# Interface mutations in a nanobody against NADH dehydrogenase subunit E

The nanobody covers a surface of Halanaerobium NADH dehydrogenase subunit E where strands bearing hydrophobic side chains run beside a charged helical face. All structures and binding effects described here are computed, not measured.

Target sequence: MDEIIICVGSSCHLKGAEKVIEIFKEEKAKNNLDNIKISGSFCQGNCTEGVNIEINGQKIEAVNEENAGKIFKKHLLSDQNE

Starting nanobody: QLQLVETGGGLVKPGGSLRLSCVVSGFTFSGYTMAWVRQAPGKELEWVSSIYTRLDFTYYEDSVKGRFTISTDNAKNTLYLQMSSLKPEDTAVYYCAREKGFLGSREVDHWGQGTQVTVSS

Predicted structure:
Amino acid sequence: MDEIIICVGSSCHLKGAEKVIEIFKEEKAKNNLDNIKISGSFCQGNCTEGVNIEINGQKIEAVNEENAGKIFKKHLLSDQNE
Amino acid sequence: QLQLVETGGGLVKPGGSLRLSCVVSGFTFSGYTMAWVRQAPGKELEWVSSIYTRLDFTYYEDSVKGRFTISTDNAKNTLYLQMSSLKPEDTAVYYCAREKGFLGSREVDHWGQGTQVTVSS
């Protein structure tokens, strides 16, 4: 099971965390990816350039509305080999 | 008017399970973040788990992740916390809370009365 963890809190709110969550849930649904778990964690104020997330333990910084869809495809769709 | 009523607490042995319920009256969940917050004797409040109902987005304190599951039943206006693999350190009064403000703000505008969970051999 793949896992996405999205930082929430005041810093990530200002960087658009809610919109990033929306985009990830839309991509999961559009691609019928029932084995992806999307959840959150409380951030420590480290979201300086965008929203911080983790995908399968890999930390990804500077996520925003403009790049969230591409990041999702890169890390979670079957065309990407480990 | 607005009421949050917790039930389901009790005494349970380590490794056991409990399901807490919070029945809500005076509003519907839609658009709110609902939370379970606990306080152990002599300790600060600790946010255990939350659900942002607009996006069906859940989050958990690290110490309970994988053991606790938050959920809602909108038809019954009820918030749940399914607790499993309980440990003595989970002993606390568990409060149901409604949050106002942005996702992750922890700004509670309404609290329940609390339900006691005691994990002891």

Numbering is sequential along each chain. Each variant is compared with the parent sequence, the best design so far.

## Y52L/T53V/F102Y/L103I

Binder Y52 hydrogen-bonds to target E18, F102 touches target S10 and H13, L103 meets target V8, and T53 has no steady partner. If Y52L/T53V/F102Y/L103I is made, predicted binding stays about level, and the parent is kept. L52 touches E18 without the hydrogen bond, Y102 adds target G9, and I103 retains V8, so preserved packing may be enough.

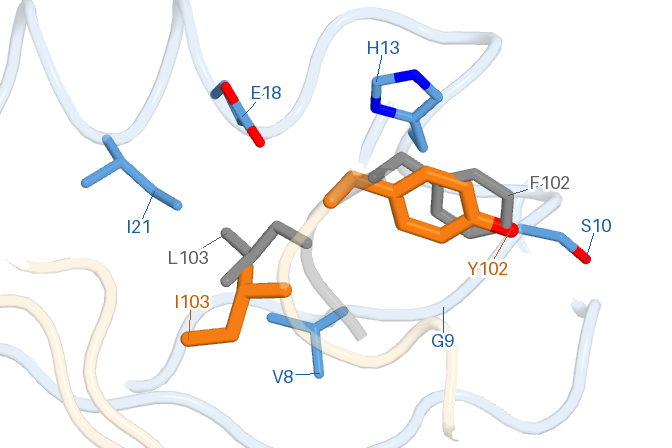
F102Y and L103I, old side chains gray and new orange, with target V8, G9, S10 and H13 in blue. Throughout, dashed lines are the polar contacts of just the one model drawn; some don't hold up in repeat predictions, and the text doesn't count them.

## Y52N/F57S/F102N

Binder F57 lies between the target's strands and helix, against I6, V8, I21, K25 and I38 through G40. Of the parent sequence and Y52N/F57S/F102N, the better predicted binder is the parent, by far. The variant cannot be placed reliably, plausibly because small polar residues replace aromatic packing surfaces.

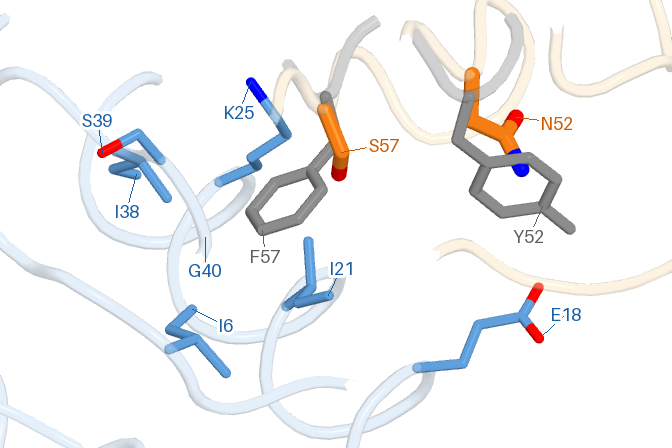
F57S and Y52N laid onto the parent pose, near target I6, E18 and I21.

## D56E/F57Y/Y59W/R106Y

Flanking F57, binder D56 has a backbone hydrogen bond to target K25, and Y59 covers target V8, G40 and F42. Binder R106 also touches F42. Introduced together, D56E/F57Y/Y59W/R106Y gives a severely compromised predicted affinity. No dependable pose emerges, but the larger aromatics may crowd the strands.

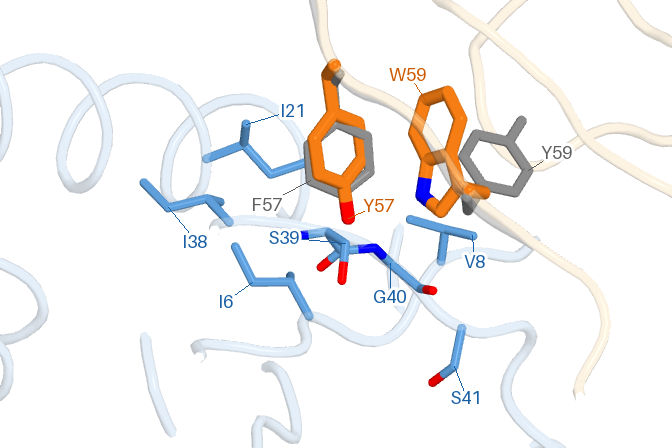
F57Y and Y59W laid onto the parent pose, near target V8, I21 and G40.

## Y52R/D56S/Y59F

Binder Y52 and D56 engage target E18 and K25, while Y59 rests on the strands. Versus the parent sequence, Y52R/D56S/Y59F is predicted to bind far worse. Its placement is uncertain, leaving the cause open.

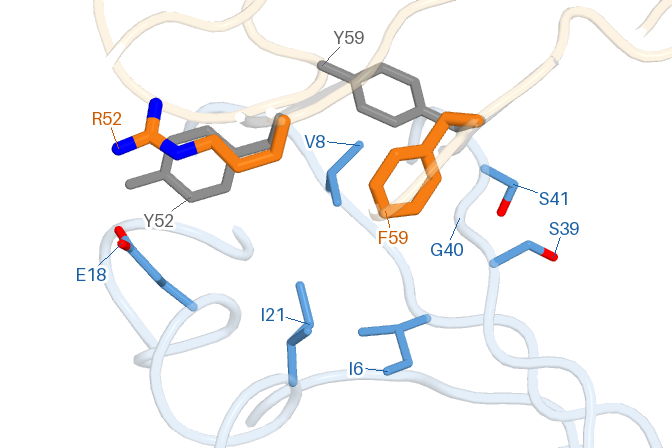
Y59F and Y52R overlaid on the parent pose, near target V8, E18 and G40.

## Y52R/F102T/R106L

Binder Y52 meets target E18, F102 meets S10 and H13, and R106 meets F42. The binder with Y52R/F102T/R106L is predicted to underperform the parent greatly, and finds no settled position. Lost aromatic packing may outweigh any attraction between R52 and target E18.

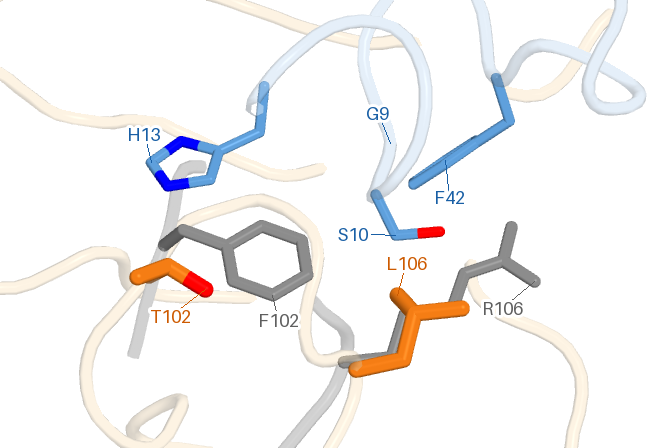
F102T and R106L overlaid on the parent pose, near target S10, H13 and F42.

## D56Q/F57A/Y59L/L103Q

Binder F57, Y59 and L103 surround target V8, and D56 bonds to target K25. The change is D56Q/F57A/Y59L/L103Q, and the computed outcome for binding is a steep decline. No reliable contacts emerge, though thinning the hydrophobic cluster is a plausible cause.

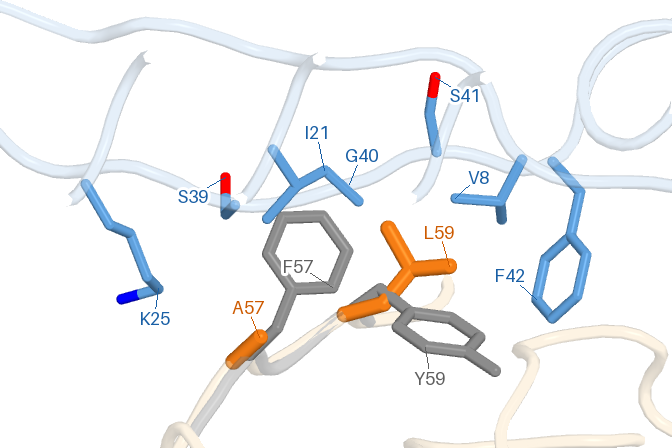
F57A and Y59L laid onto the parent pose, near target V8, I21 and F42.

## T28S/F102Y/L103R

Binder T28 has no steady contact, whereas F102 and L103 cover target S10, H13 and V8. If T28S/F102Y/L103R is made, predicted binding drops sharply and the pose becomes uncertain. Since F102Y appears in the earlier neutral variant, the likeliest cause is arginine's charge beside nonpolar V8.

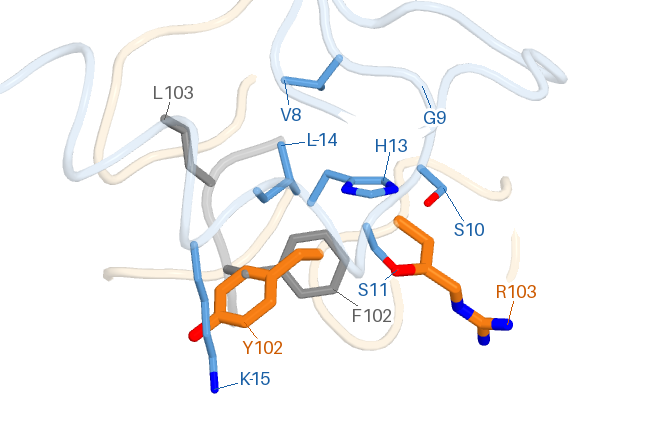
F102Y and L103R with target V8, S10 and H13.

## Y52H/L55F/Y59I/L103D

On the target helix, binder Y52 touches E18 and L55 touches I21 and E22, while binder Y59 and L103 share target V8. Between the parent sequence and Y52H/L55F/Y59I/L103D, the predictions strongly favor the parent. The variant lacks a trustworthy pose; a carboxylate near V8 or extra bulk against the helix could be responsible.

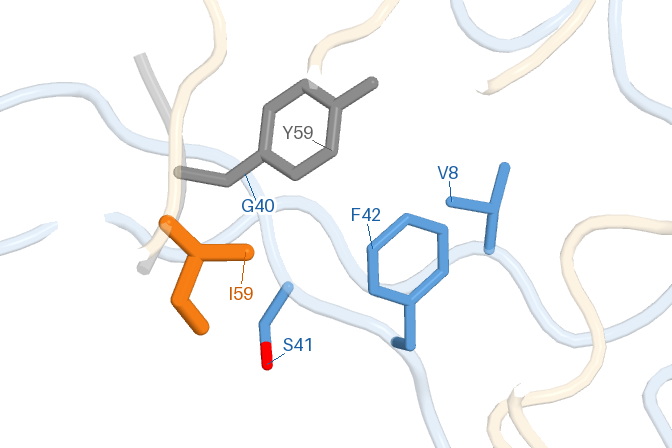
Y59I with target V8, G40, S41 and F42.

## Y52W/F102S/G104R

Binder G104 only grazes target G9, while Y52 and F102 rest against target E18, S10 and H13. Introduced into the binder, Y52W/F102S/G104R gives a reduced predicted affinity. The geometry is too uncertain to explain the loss.

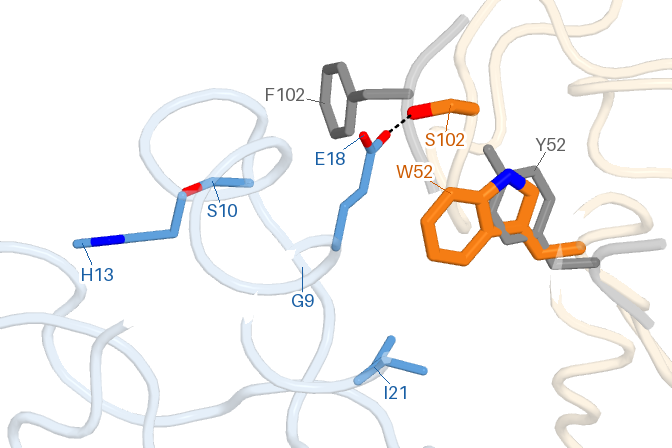
F102S and Y52W with target S10, H13 and E18.

## R54Y/D56N/F57P/F102L

Binder R54 forms salt bridges with target E18 and E22, D56 and F57 both meet target K25, and F102 lies by target H13. Versus the parent sequence, R54Y/D56N/F57P/F102L is expected to bind much worse. No clear pose results, and losing both the positive charge and the F57 ring probably contributes.

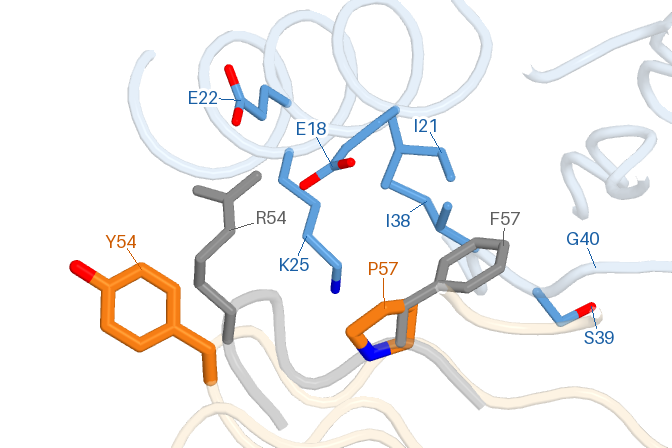
F57P and R54Y overlaid on the parent pose, near target E18, I21 and E22.

## T58D/Y59L/F102L/V108A

Binder T58 pairs backbone to backbone with target G40, beside Y59 on the strands. F102 touches target S10 and H13, and V108 has no steady partner. The binder with T58D/Y59L/F102L/V108A is predicted to outbind the parent sequence and replaces it.

D58 keeps the backbone bond, L59 keeps target V8, G40 and F42, and binder Y60 gains a backbone bond to G40. Neither L102 nor A108 makes steady contact. A smaller residue at 59 may let the backbones pair more closely, although no mutation is isolated.

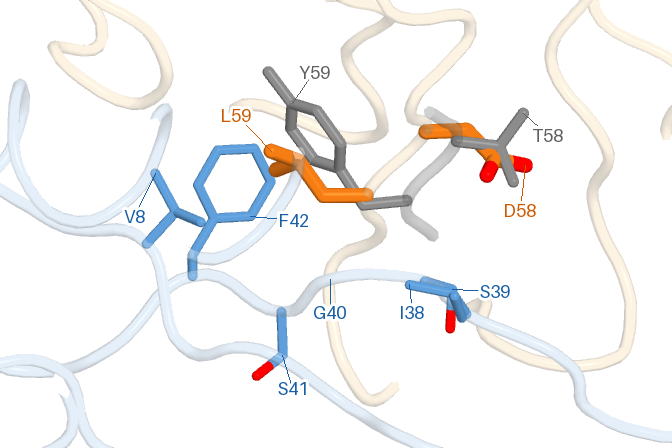
Y59L and T58D with target V8, G40 and F42.

## D58P/L59I/L102Y

Binder D58 and L59 lie along target G40, while L102 lacks a steady partner. The change is D58P/L59I/L102Y, and the predicted outcome for binding is an improvement, making this the parent sequence.

P58 adds contact with target S39 and keeps the G40 bond, which proline can accept through its carbonyl. I59 adds target S41, and Y102 covers target G9, S10 and H13. Binder K65 gains a salt bridge to target E3, while F57 loses target K25. A stiffer backbone and broader packing may both help.

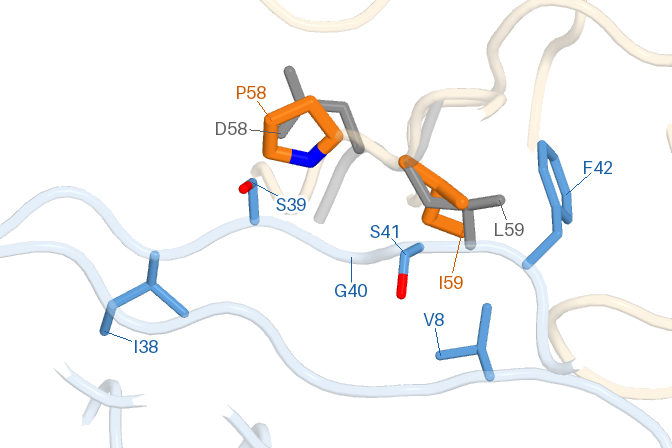
L59I and D58P with target S39, G40, S41 and F42.

## Y52L/P58G/I59Y/L103R

Binder P58 and I59 follow target S39 through F42, Y52 bonds to target E18, and L103 touches target V8. If Y52L/P58G/I59Y/L103R is made, predicted binding goes down. Y59 keeps its partners, but L52 and G58 only brush the target, R103 disengages, and Y102 loses target S10 and H13. These losses apparently outweigh gains elsewhere, including a backbone bond from binder Y60 to target F42.

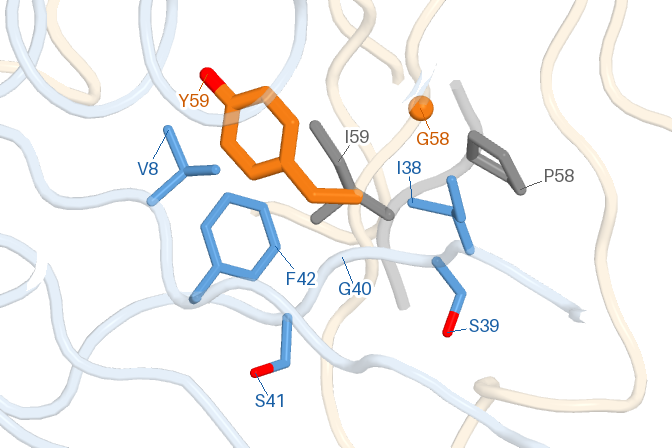
I59Y and P58G with target V8, S39, G40 and F42.

## F57L/I59N/L103Y

Binder F57 sits against target I6, I21 and I38, while I59 and L103 meet target V8. Of the parent sequence and F57L/I59N/L103Y, the parent is much the better modelled binder. The variant has no reliable placement, perhaps because a smaller residue at 57 and a polar one at 59 fit this hydrophobic patch poorly.

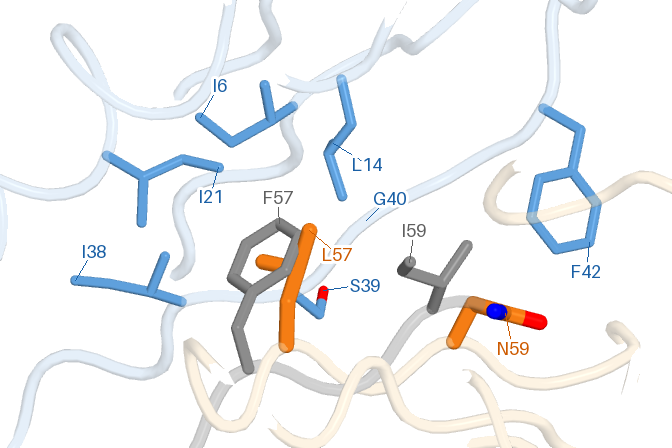
F57L and I59N with target I6, I21, I38 and F42.

## L55F/I59L/Y102W/R106E

Binder L55 touches target I21 and E22, I59 and R106 share target F42, and Y102 covers target H13. Once introduced, L55F/I59L/Y102W/R106E gives a much weaker predicted affinity and an uncertain pose. Leucine at 59 occurs in an earlier parent, so suspicion falls on the larger rings or the charge reversal.

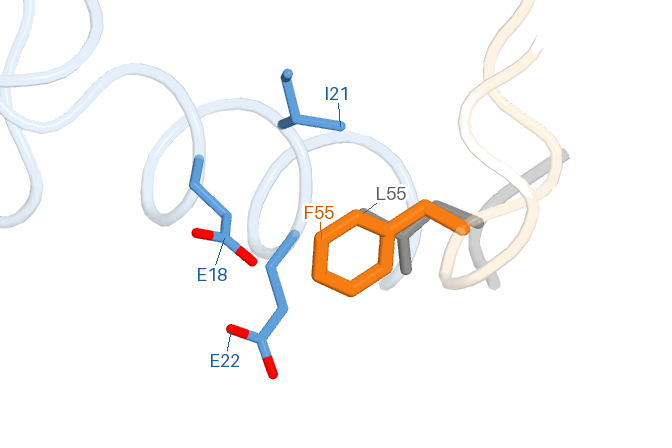
L55F with target E18, I21 and E22.

## L55I/D56E/F57M

Binder L55 and D56 make backbone hydrogen bonds to target K25, and F57 spans the helix and strands. Versus the parent sequence, L55I/D56E/F57M is computed to bind far worse. The K25 bonds disappear, M57 lacks the ring's contacts with target I6 and G40, and binder Y52 loses target E18. New bonds from binder D62 to target S41 and binder L103 to E18 suggest a shifted, poorer fit.

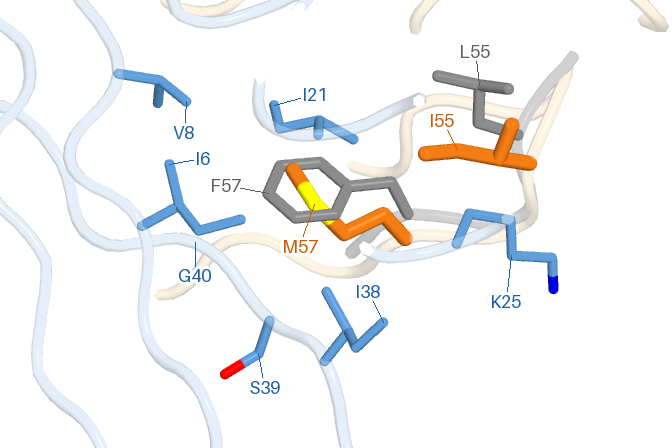
F57M and L55I with target I6, I21, K25 and I38.

## R54K/P58G/Y102R

Binder R54 bridges target E18 and E22, P58 touches target S39, and Y102 covers target G9, S10 and H13. The binder with R54K/P58G/Y102R is predicted to underperform the parent sequence. K54 reaches only E18, G58 keeps just its backbone bond, and R102 skims H13. Binder S50 gains target F42, but K65 loses target E3. Lost salt bridges and packing probably explain the decline.

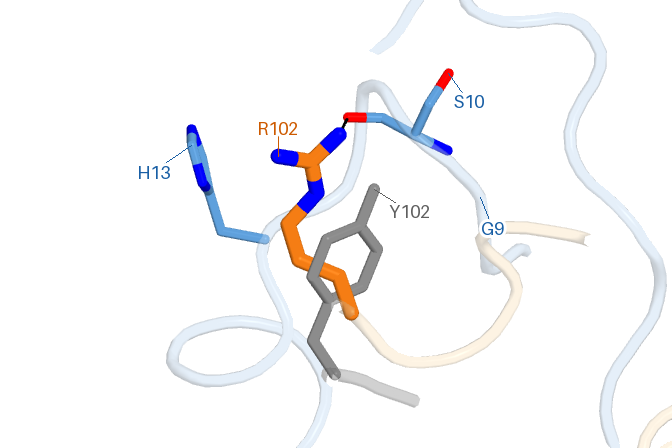
Y102R with target G9, S10 and H13.

## T58P/Y59I/F102Y/V108A relative to the start

The best design comes from the D58P/L59I/L102Y variant and retains V108A. It is predicted to bind far better than the starting nanobody, with moderate confidence in the modelled interface.

Final sequence: QLQLVETGGGLVKPGGSLRLSCVVSGFTFSGYTMAWVRQAPGKELEWVSSIYTRLDFPIYEDSVKGRFTISTDNAKNTLYLQMSSLKPEDTAVYYCAREKGYLGSREADHWGQGTQVTVSS

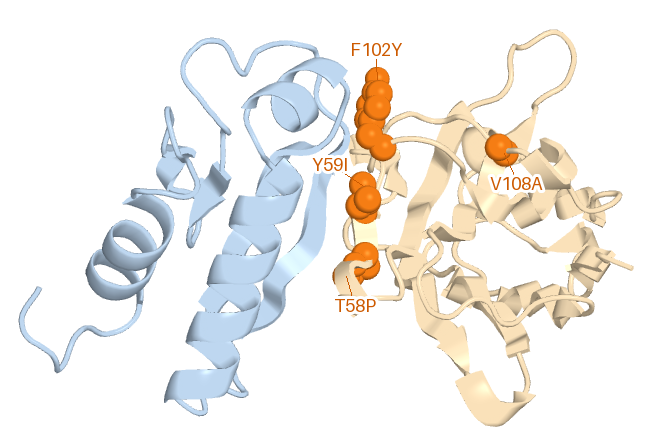
The final complex, with the target pale blue, the binder pale orange and side chains differing from the start as orange spheres.

## What the target wants from a binder

The predictions favor a binder whose backbone pairs with target G40 through positions 58 and 60, with proline at 58 and a branched hydrophobic residue at 59. Phenylalanine at 57 spans the strands and helix, and every variant replacing it fares far worse, though always alongside other mutations. Against the target helix, the favored binder residues are Y52 and R54 for the glutamates, and L55 and D56 for I21 and K25.

In CDR3, the predictions favor tyrosine at 102 over target G9, S10 and H13, an aliphatic residue at 103 against target V8, and R106 beside target F42. Framework W47 and E61 also touch F42, and K65 pairs with target E3. With the caveat that no mutation is tested alone, the changes to avoid are replacing F57, glycine at 58, phenylalanine at 55, and polar or charged side chains at 103.